# Side-chain swaps in a minibinder against ferrous iron transport protein A

The target is bacterial ferrous iron transport protein A.

Target sequence: MKMQNEKCQIPLTMVGEGERVKLCGVNAGRCLQCRLASMGLVAGAEIQVVRNSFRGPFVVKVGNCRLILGRGVTHKIMVE

Starting binder sequence: SRLERNVEILKKKGVKVDVSYDEEDKVFFFNITFEGKKMSLILDEKDMKEVFKELGIEVKNGEVSLELVKKYPIKILGVHFEPIEILAQ

Structure prediction before any mutation:
């Protein structure tokens, strides 16, 4: 029997409150990628999900910064 | 547009709002500053109404309501915003 040890990548939208994940990549155009990078959202960055209420804002912490992301944006952010 | 009207109301209350739009991904970038405190938001149009409600800025029938929505206090965002009184009435 063979077990596969591959990294699981999920959209940030699926991460629960209080969890910490690492950013793998951003599936977006250059402008959005650059804006996110300027806020510290680069590959390998640790993201802590501060708030993920089902219908409310998605709030994350990256370094010393907190930012509010629309759920359409969190779908573009892949994490592990 | 409604966004422009809402931004003008916030500016009148001393809230600095810097907005830009990315056509490729169809998202808005908001940088909000009030008395030296900063908040950054990245939203598409579908999310704007709900998020502004959480910030204590309620939109009703295309008008801005500045009542504070207590369910999601602004303090948990790491930025303190005082309640903003209604200007659109």
């Amino acid at each position: 029997m063979k077990m596969q040890n591959e990294k699981c990548q999920i959209p940030l939208t699926m991460v629960g409150e209080g969890e910490r994940v690492k950013l793998c990549g951003v599936n977006a155009g250059r402008c959005l990628q650059c804006r996110l990078a300027s806020m510290g959202l680069v590959a390998g960055a640790e993201i802590q999900v501060v708030r993920n209420s089902f219908r409310g804002p998605f709030v994350v912490k990256v370094g010393n910064c907190r930012l509010i992301l629309g759920r359409g944006v969190t779908h573009k952010i892949m994490v592990e | 547009s409604r966004l422009e009207r809402n931004v003008e109301i916030l500016k009148k209350k001393g809230v600095k709002v810097d907005v830009s739009y990315d056509e490729e991904d169809k998202v808005f970038f908001f940088n909000i500053t009030f008395e030296g405190k900063k908040m950054s938001l990245i939203l598409d149009e579908k999310d704007m109404k709900e998020v502004f409600k959480e910030l204590g800025i309620e939109v009703k029938n295309g008008e801005v309501s500045l009542e504070l929505v207590k369910k999601y206090p602004i303090k948990i965002l790491g930025v303190h915003f005082e309640p903003i009184e209604i200007l659109a009435q």

All structures and binding outcomes described here are computed predictions, and none comes from an assay.

## 1. E24F, D25E, L41D and I42E

With E24F, D25E, L41D and I42E, the design ranks far worse than the starting binder, which remains the baseline. No reliable complex emerges. In the baseline, the binder's Leu41 lies against target Ile68, while its Ile42 sits among target Leu32, Leu36, Met39, Leu69 and Val73. In a binder loop, Glu24 touches target Gly29 and Asp25 forms a salt bridge with target Lys76. Placing acids against hydrophobic surface is a plausible cause, although no swap can be blamed individually.

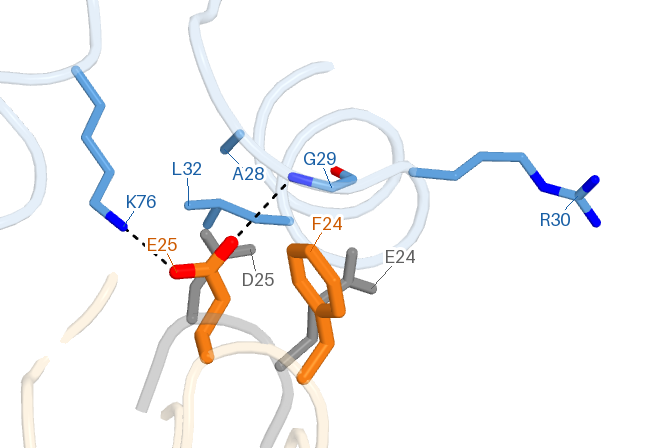
D25E and E24F near target Ala28, Gly29, Leu32 and Lys76, with old side chains in gray, new ones in orange and target residues in blue. Dashes in these pictures mark polar contacts in a single prediction; only those that persist from model to model count as bonds in the text.

## 2. L87A

L87A leaves predicted affinity essentially unchanged and is not kept. Neither leucine nor alanine makes lasting contact with the target from this position in the binder's fourth helix, so the larger side chain appears dispensable.

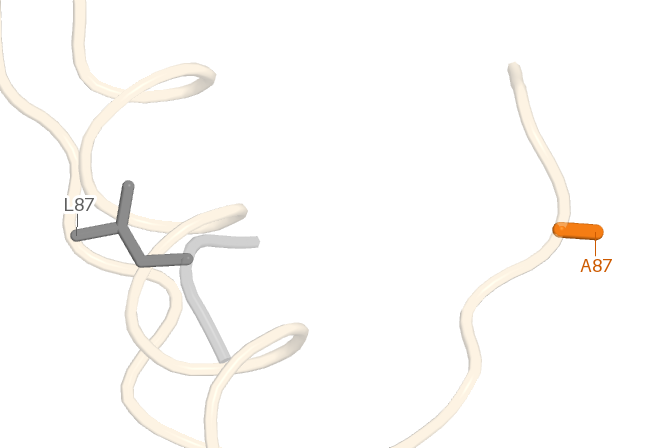
L87A, with the old binder overlaid on the new pose and no target residue near enough to draw.

## 3. E54L

The E54L design ranks level with the baseline and is set aside. Glu54, in the binder's second helix, rests against target Gly56 and Pro57, whereas leucine only grazes Pro57. The binder repositions and its Ile42 gains contact with target Leu67, so the changes may offset one another.

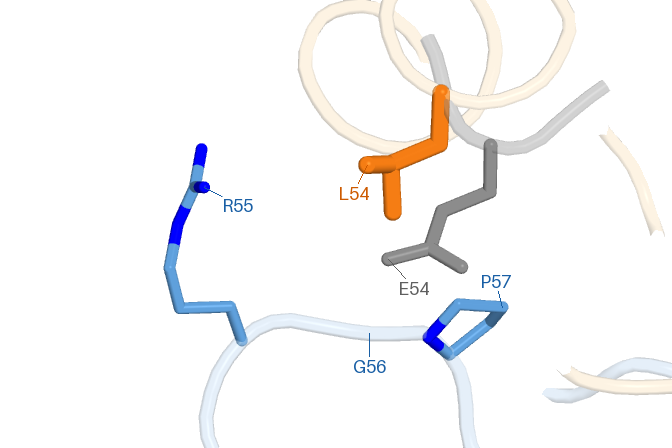
E54L beside target Arg55, Gly56 and Pro57.

## 4. L41N

L41N is predicted to diminish binding sharply and is discarded. Leu41, on the binder's third strand, covers target Ile68, and with asparagine there the binder cannot be placed with confidence. A polar amide is a poor partner for isoleucine, so the loss of hydrophobic packing is a likely explanation.

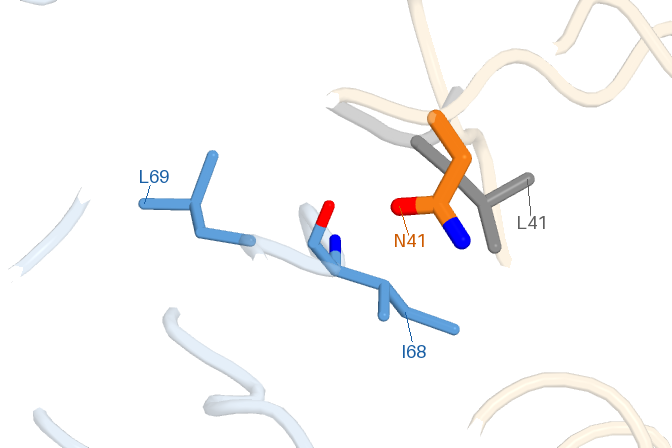
L41N beside target Ile68 and Leu69.

## 5. D25E, S40A, D44S and L87A

Combining D25E, S40A, D44S and L87A gives a design that is predicted to bind much more tightly, and it becomes the baseline. The binder settles into a new position. Its Glu25 keeps the contacts of the aspartate, including the salt bridge to target Lys76. Ala40 retains the backbone hydrogen bonding of Ser40 to target Ile68 and extends it to Arg66. Ser44 sits against target Gly72, which Asp44 only brushed, while Ala87 still has no lasting contact.

Longer pairing between binder and target strands could explain the gain, as could a closer fit at Gly72. L87A was neutral alone, but the contributions of the other swaps cannot be separated.

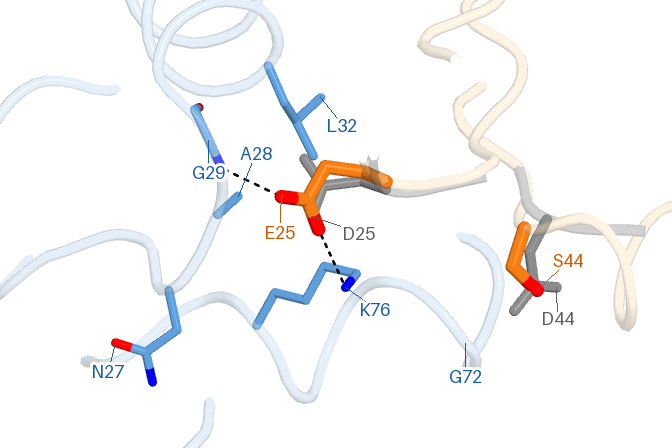
D25E and D44S with target Ala28, Gly29, Leu32, Gly72 and Lys76.

## 6. H80F

Predicted affinity increases with H80F, which joins the baseline. His80, in the binder's fourth helix, only skims target Arg51, Pro57 and Ile68. Phenylalanine settles against Pro57, and the favorable packing of an aromatic ring on proline may account for the improvement. Elsewhere, the binder's Phe29 gains target Leu36 and Met39, although its Glu82 and Glu85 lose their contacts with target Arg51.

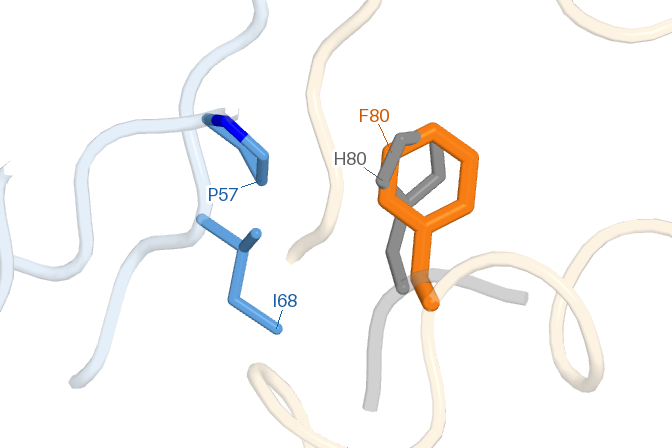
H80F next to target Pro57 and Ile68.

## 7. I42V

I42V makes no appreciable difference to predicted binding, and isoleucine stays. On the binder's third strand, valine preserves both the backbone hydrogen bonds to target Ile68 and Gly70 and the packing against Leu69 and Val73. Both side chains are hydrophobic and β-branched, which probably makes them interchangeable here.

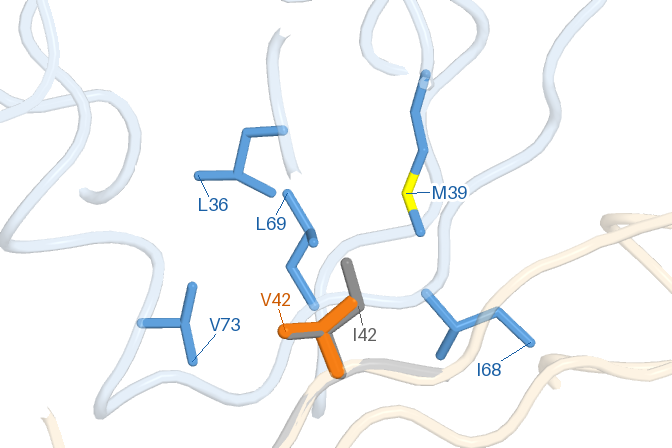
I42V among target Leu36, Met39, Ile68, Leu69 and Val73.

## 8. E25I, L41F, D47A and Q89F

The design carrying E25I, L41F, D47A and Q89F ranks far lower and is dropped. It yields no dependable binding mode. The swaps remove the binder carboxylates that pair with target Lys76 (Glu25) and the Gly72 backbone (Asp47). They also put a bulkier ring in place of Leu41, against target Ile68, and replace the terminal Gln89, whose backbone bonds to target Arg66. Lost polar contacts or crowding could each be responsible.

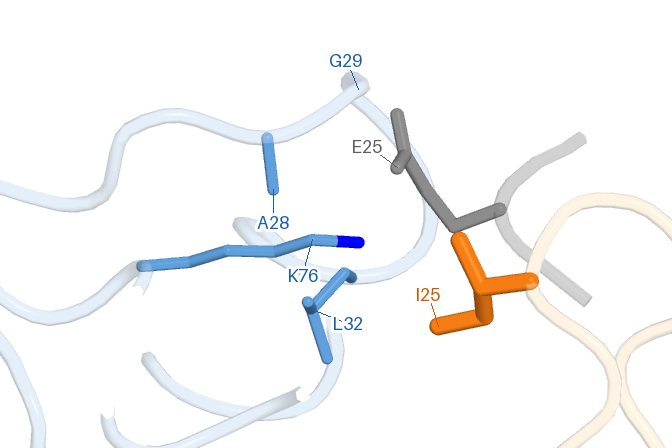
E25I near target Ala28, Gly29, Leu32 and Lys76.

## 9. A87G

With A87G the binder is predicted to bind more weakly, so alanine is retained. In the current baseline, binder Ala87 touches target Ile68 and makes a backbone hydrogen bond to Arg66. Glycine keeps neither contact, and the binder's Phe29 also loses target Leu32 and Leu36. Since glycine could in principle make the same backbone bond, its flexibility may be loosening the end of the fourth helix.

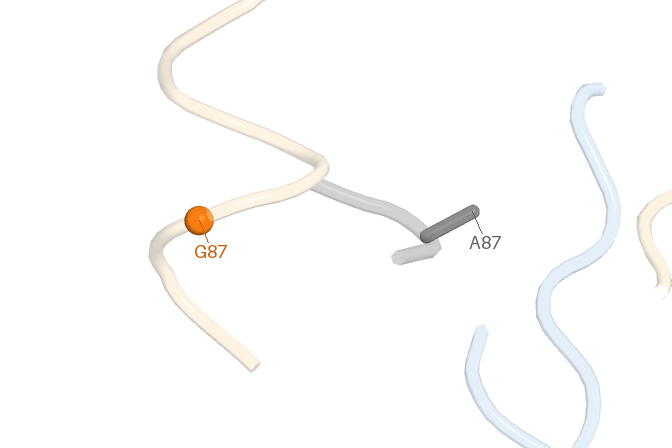
A87G, with the old binder superposed on the new pose and no target residue within drawing range.

## 10. I42V, F80Y, I84V and A87P

Predicted affinity decreases when I42V, F80Y, I84V and A87P are made together, and the baseline stands. Binder Val42 keeps its contacts, and Tyr80 holds target Pro57 while adding Ile68. Shortening Ile84 to valine, however, gives up packing against target Ile68, and Pro87 loses the contacts of alanine with Arg66 and Ile68. Proline lacks a backbone NH and distorts helices, making it a reasonable suspect, but the design does not isolate it.

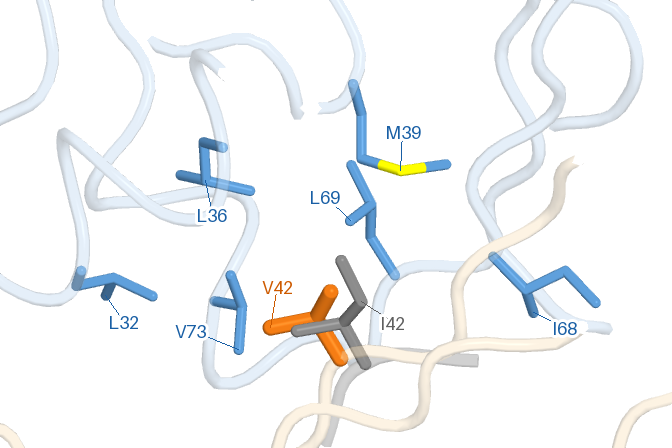
I42V surrounded by target Leu32, Leu36, Met39, Leu69 and Val73.

## 11. Y21V

Y21V is predicted to boost binding and is carried into the baseline. Tyrosine and valine alike make only glancing contact with target Arg35 from the binder's first strand, so the contacts do not explain the gain. Valine's preference for β-strands might steady the binder, though this is conjecture.

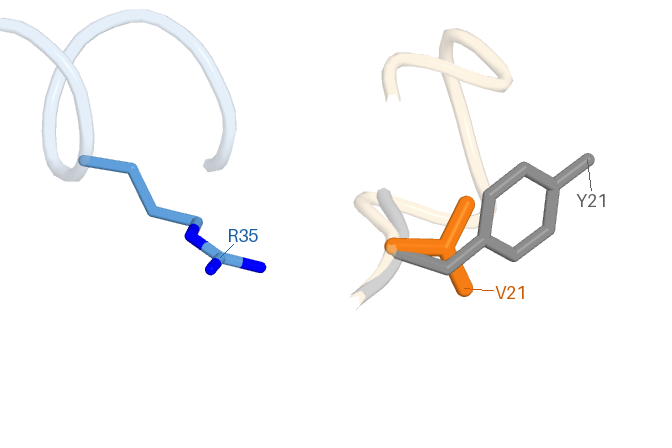
Y21V near target Arg35.

## 12. D22E, E25Q, P83G and I86V

Together, D22E, E25Q, P83G and I86V rank about the same as the baseline, and none is kept. Binder Glu22 reaches target Cys31 and Arg35 as well as Leu32, which Asp22 already touched. Gln25 keeps the hydrogen bond to the target's Gly29 backbone but forfeits the Lys76 salt bridge. In the fourth helix, Gly83 only brushes target Pro57 and Ile68, where proline sat snugly, and Val86 adds target Val50 to Arg51 and Val59. Gains may be masking losses, but the salt bridge appears dispensable in this combination.

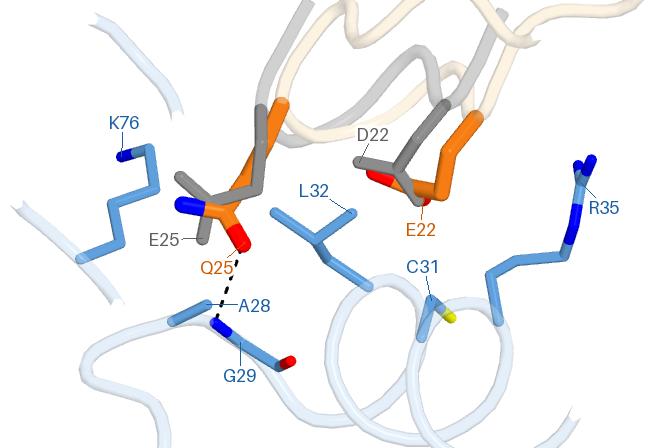
E25Q and D22E with target Gly29, Cys31, Leu32, Arg35 and Lys76.

## 13. F29R

The F29R design is predicted to bind far more weakly and is rejected. Phe29, on the binder's second strand, lies against Leu32, Arg35, Leu36 and Met39 of a target helix. With arginine, no credible complex is modelled. The swap puts a positive charge on a largely hydrophobic patch and beside target Arg35, and both features are probably unfavorable.

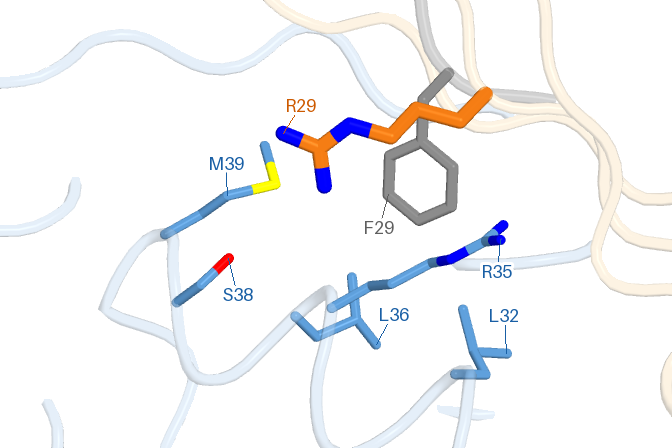
F29R facing target Leu32, Arg35, Leu36 and Met39.

## 14. R5K, I42V, P83A and A87I

Predicted binding holds steady with R5K, I42V, P83A and A87I, so the baseline is unchanged. Binder position 5 has no persistent target contact with either residue, and Val42 again mimics isoleucine. Ala83 keeps target Ile68 but loses Pro57. Ile87 preserves the backbone bond to target Arg66 and spreads onto Val59 and Lys61, while the neighboring Ile86 lets go of Val59. Position 87 thus seems to have room for a larger side chain, without evident benefit.

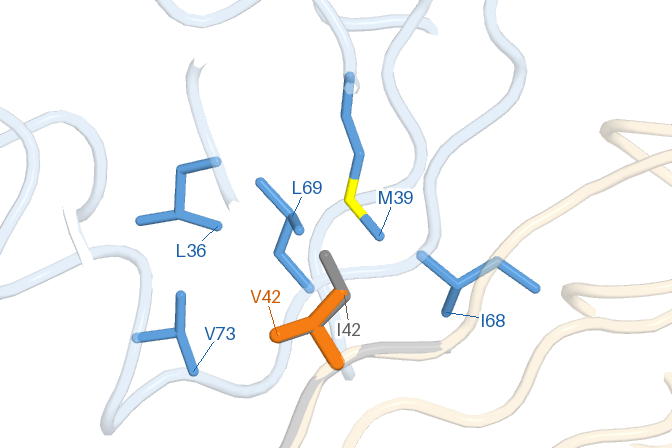
I42V alongside target Leu36, Met39, Ile68, Leu69 and Val73.

## 15. D22F

D22F ranks neither higher nor lower and is not adopted. From the binder's first strand, the ring covers target Cys31 and Arg35 in addition to Leu32. Meanwhile, binder Ser20 loses its hydrogen bond to target Arg35, Glu25 its salt bridge to Lys76, and Phe29 its contact with Leu36. The new packing may simply be traded for existing interactions.

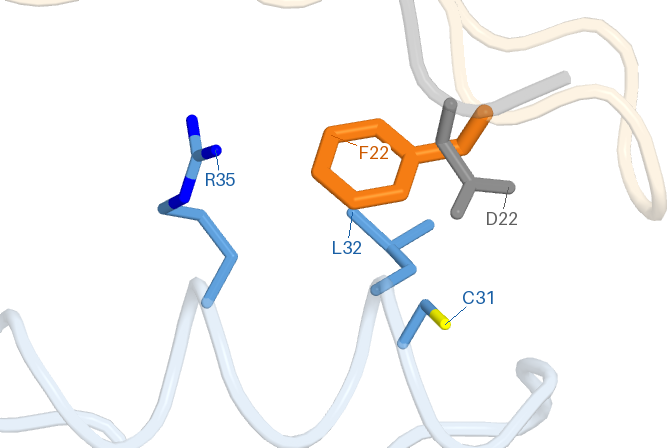
D22F against target Cys31, Leu32 and Arg35.

## 16. S20A

With S20A, predicted affinity stays about where it was, and serine remains. Ser20, on the binder's first strand, hydrogen-bonds to target Arg35, which alanine merely grazes. The bond seems to contribute little, perhaps because water can satisfy the arginine equally well.

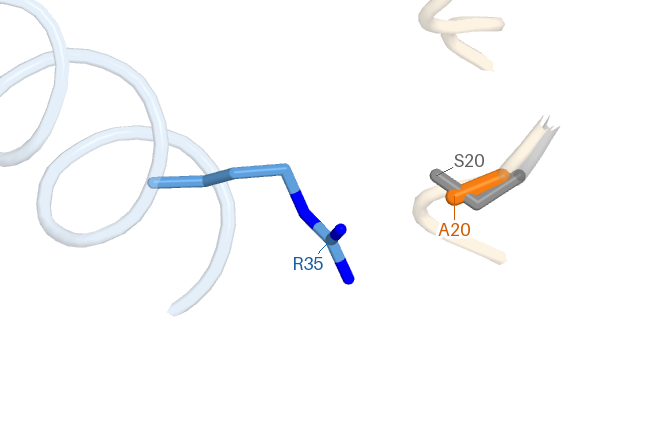
S20A beside target Arg35.

## 17. I86A

The I86A design ranks on a par with the baseline and is not carried forward. Ile86, in the binder's fourth helix, contacts target Arg51 and Val59, whereas alanine reaches only Val59. The salt bridge from binder Glu82 to Arg51 also disappears, suggesting that contacts with this arginine are of minor importance.

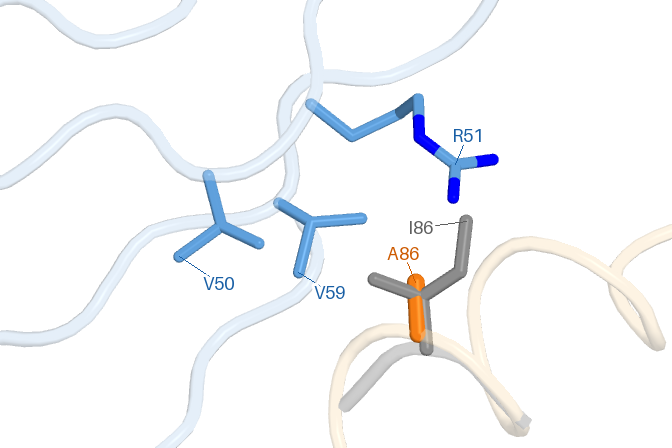
I86A near target Val50, Arg51 and Val59.

## 18. D47N

D47N has no clear effect on predicted binding, and aspartate is kept. Asparagine still rests against target Gly70 from the binder's second helix, but the hydrogen bond to the target's Gly72 backbone is lost. Neither that bond nor the negative charge appears necessary.

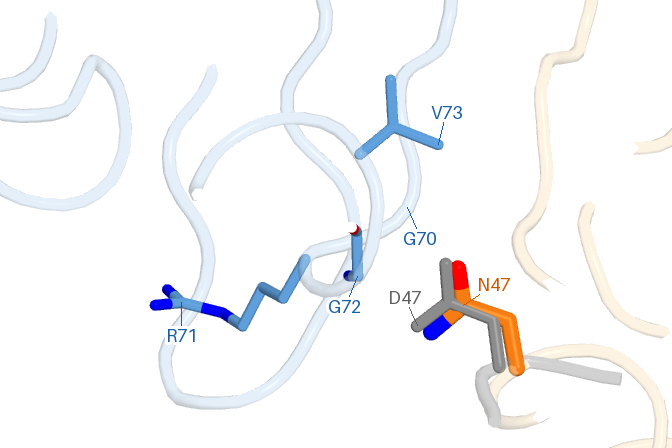
D47N with target Gly70, Arg71, Gly72 and Val73.

## What the target asks of a binder

The best design is the baseline reached in design 11, carrying Y21V, D25E, S40A, D44S, H80F and L87A. It ranks far higher than the starting binder, and its interface is modelled with confidence.

Final binder sequence: SRLERNVEILKKKGVKVDVSVDEEEKVFFFNITFEGKKMALILSEKDMKEVFKELGIEVKNGEVSLELVKKYPIKILGVFFEPIEIAAQ

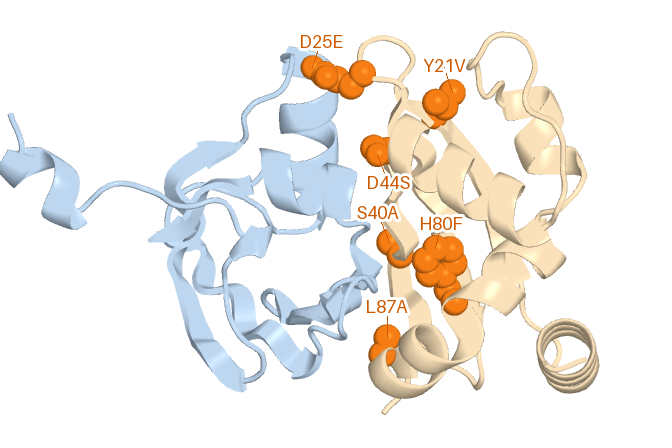
The whole final complex, with the target in pale blue, the binder in pale orange and side chains that differ from the start as orange spheres.

The predictions favor a binder strand that pairs through its backbone with target Arg66, Ile68 and Gly70, supported by hydrophobic side chains. Binder Leu41 should cover target Ile68, and either isoleucine or valine at position 42 suits target Leu69 and Val73. Binder Phe29 is favored against the target helix bearing Leu32, Leu36 and Met39, and Phe80 against target Pro57. Valine is preferred to tyrosine at binder position 21, for reasons that remain unclear. Glu25, Ala40 and Ser44 are supported only as a group, introduced alongside Ala87.

The surrounding polar contacts look more forgiving, as the bonds to target Arg35, Arg51, Gly72 and Lys76 can each be lost in designs of similar rank. The predictions argue most strongly against polar or charged replacements for binder Phe29 and Leu41. They also disfavor glycine at position 87 and, less certainly, proline there or an acid at position 42.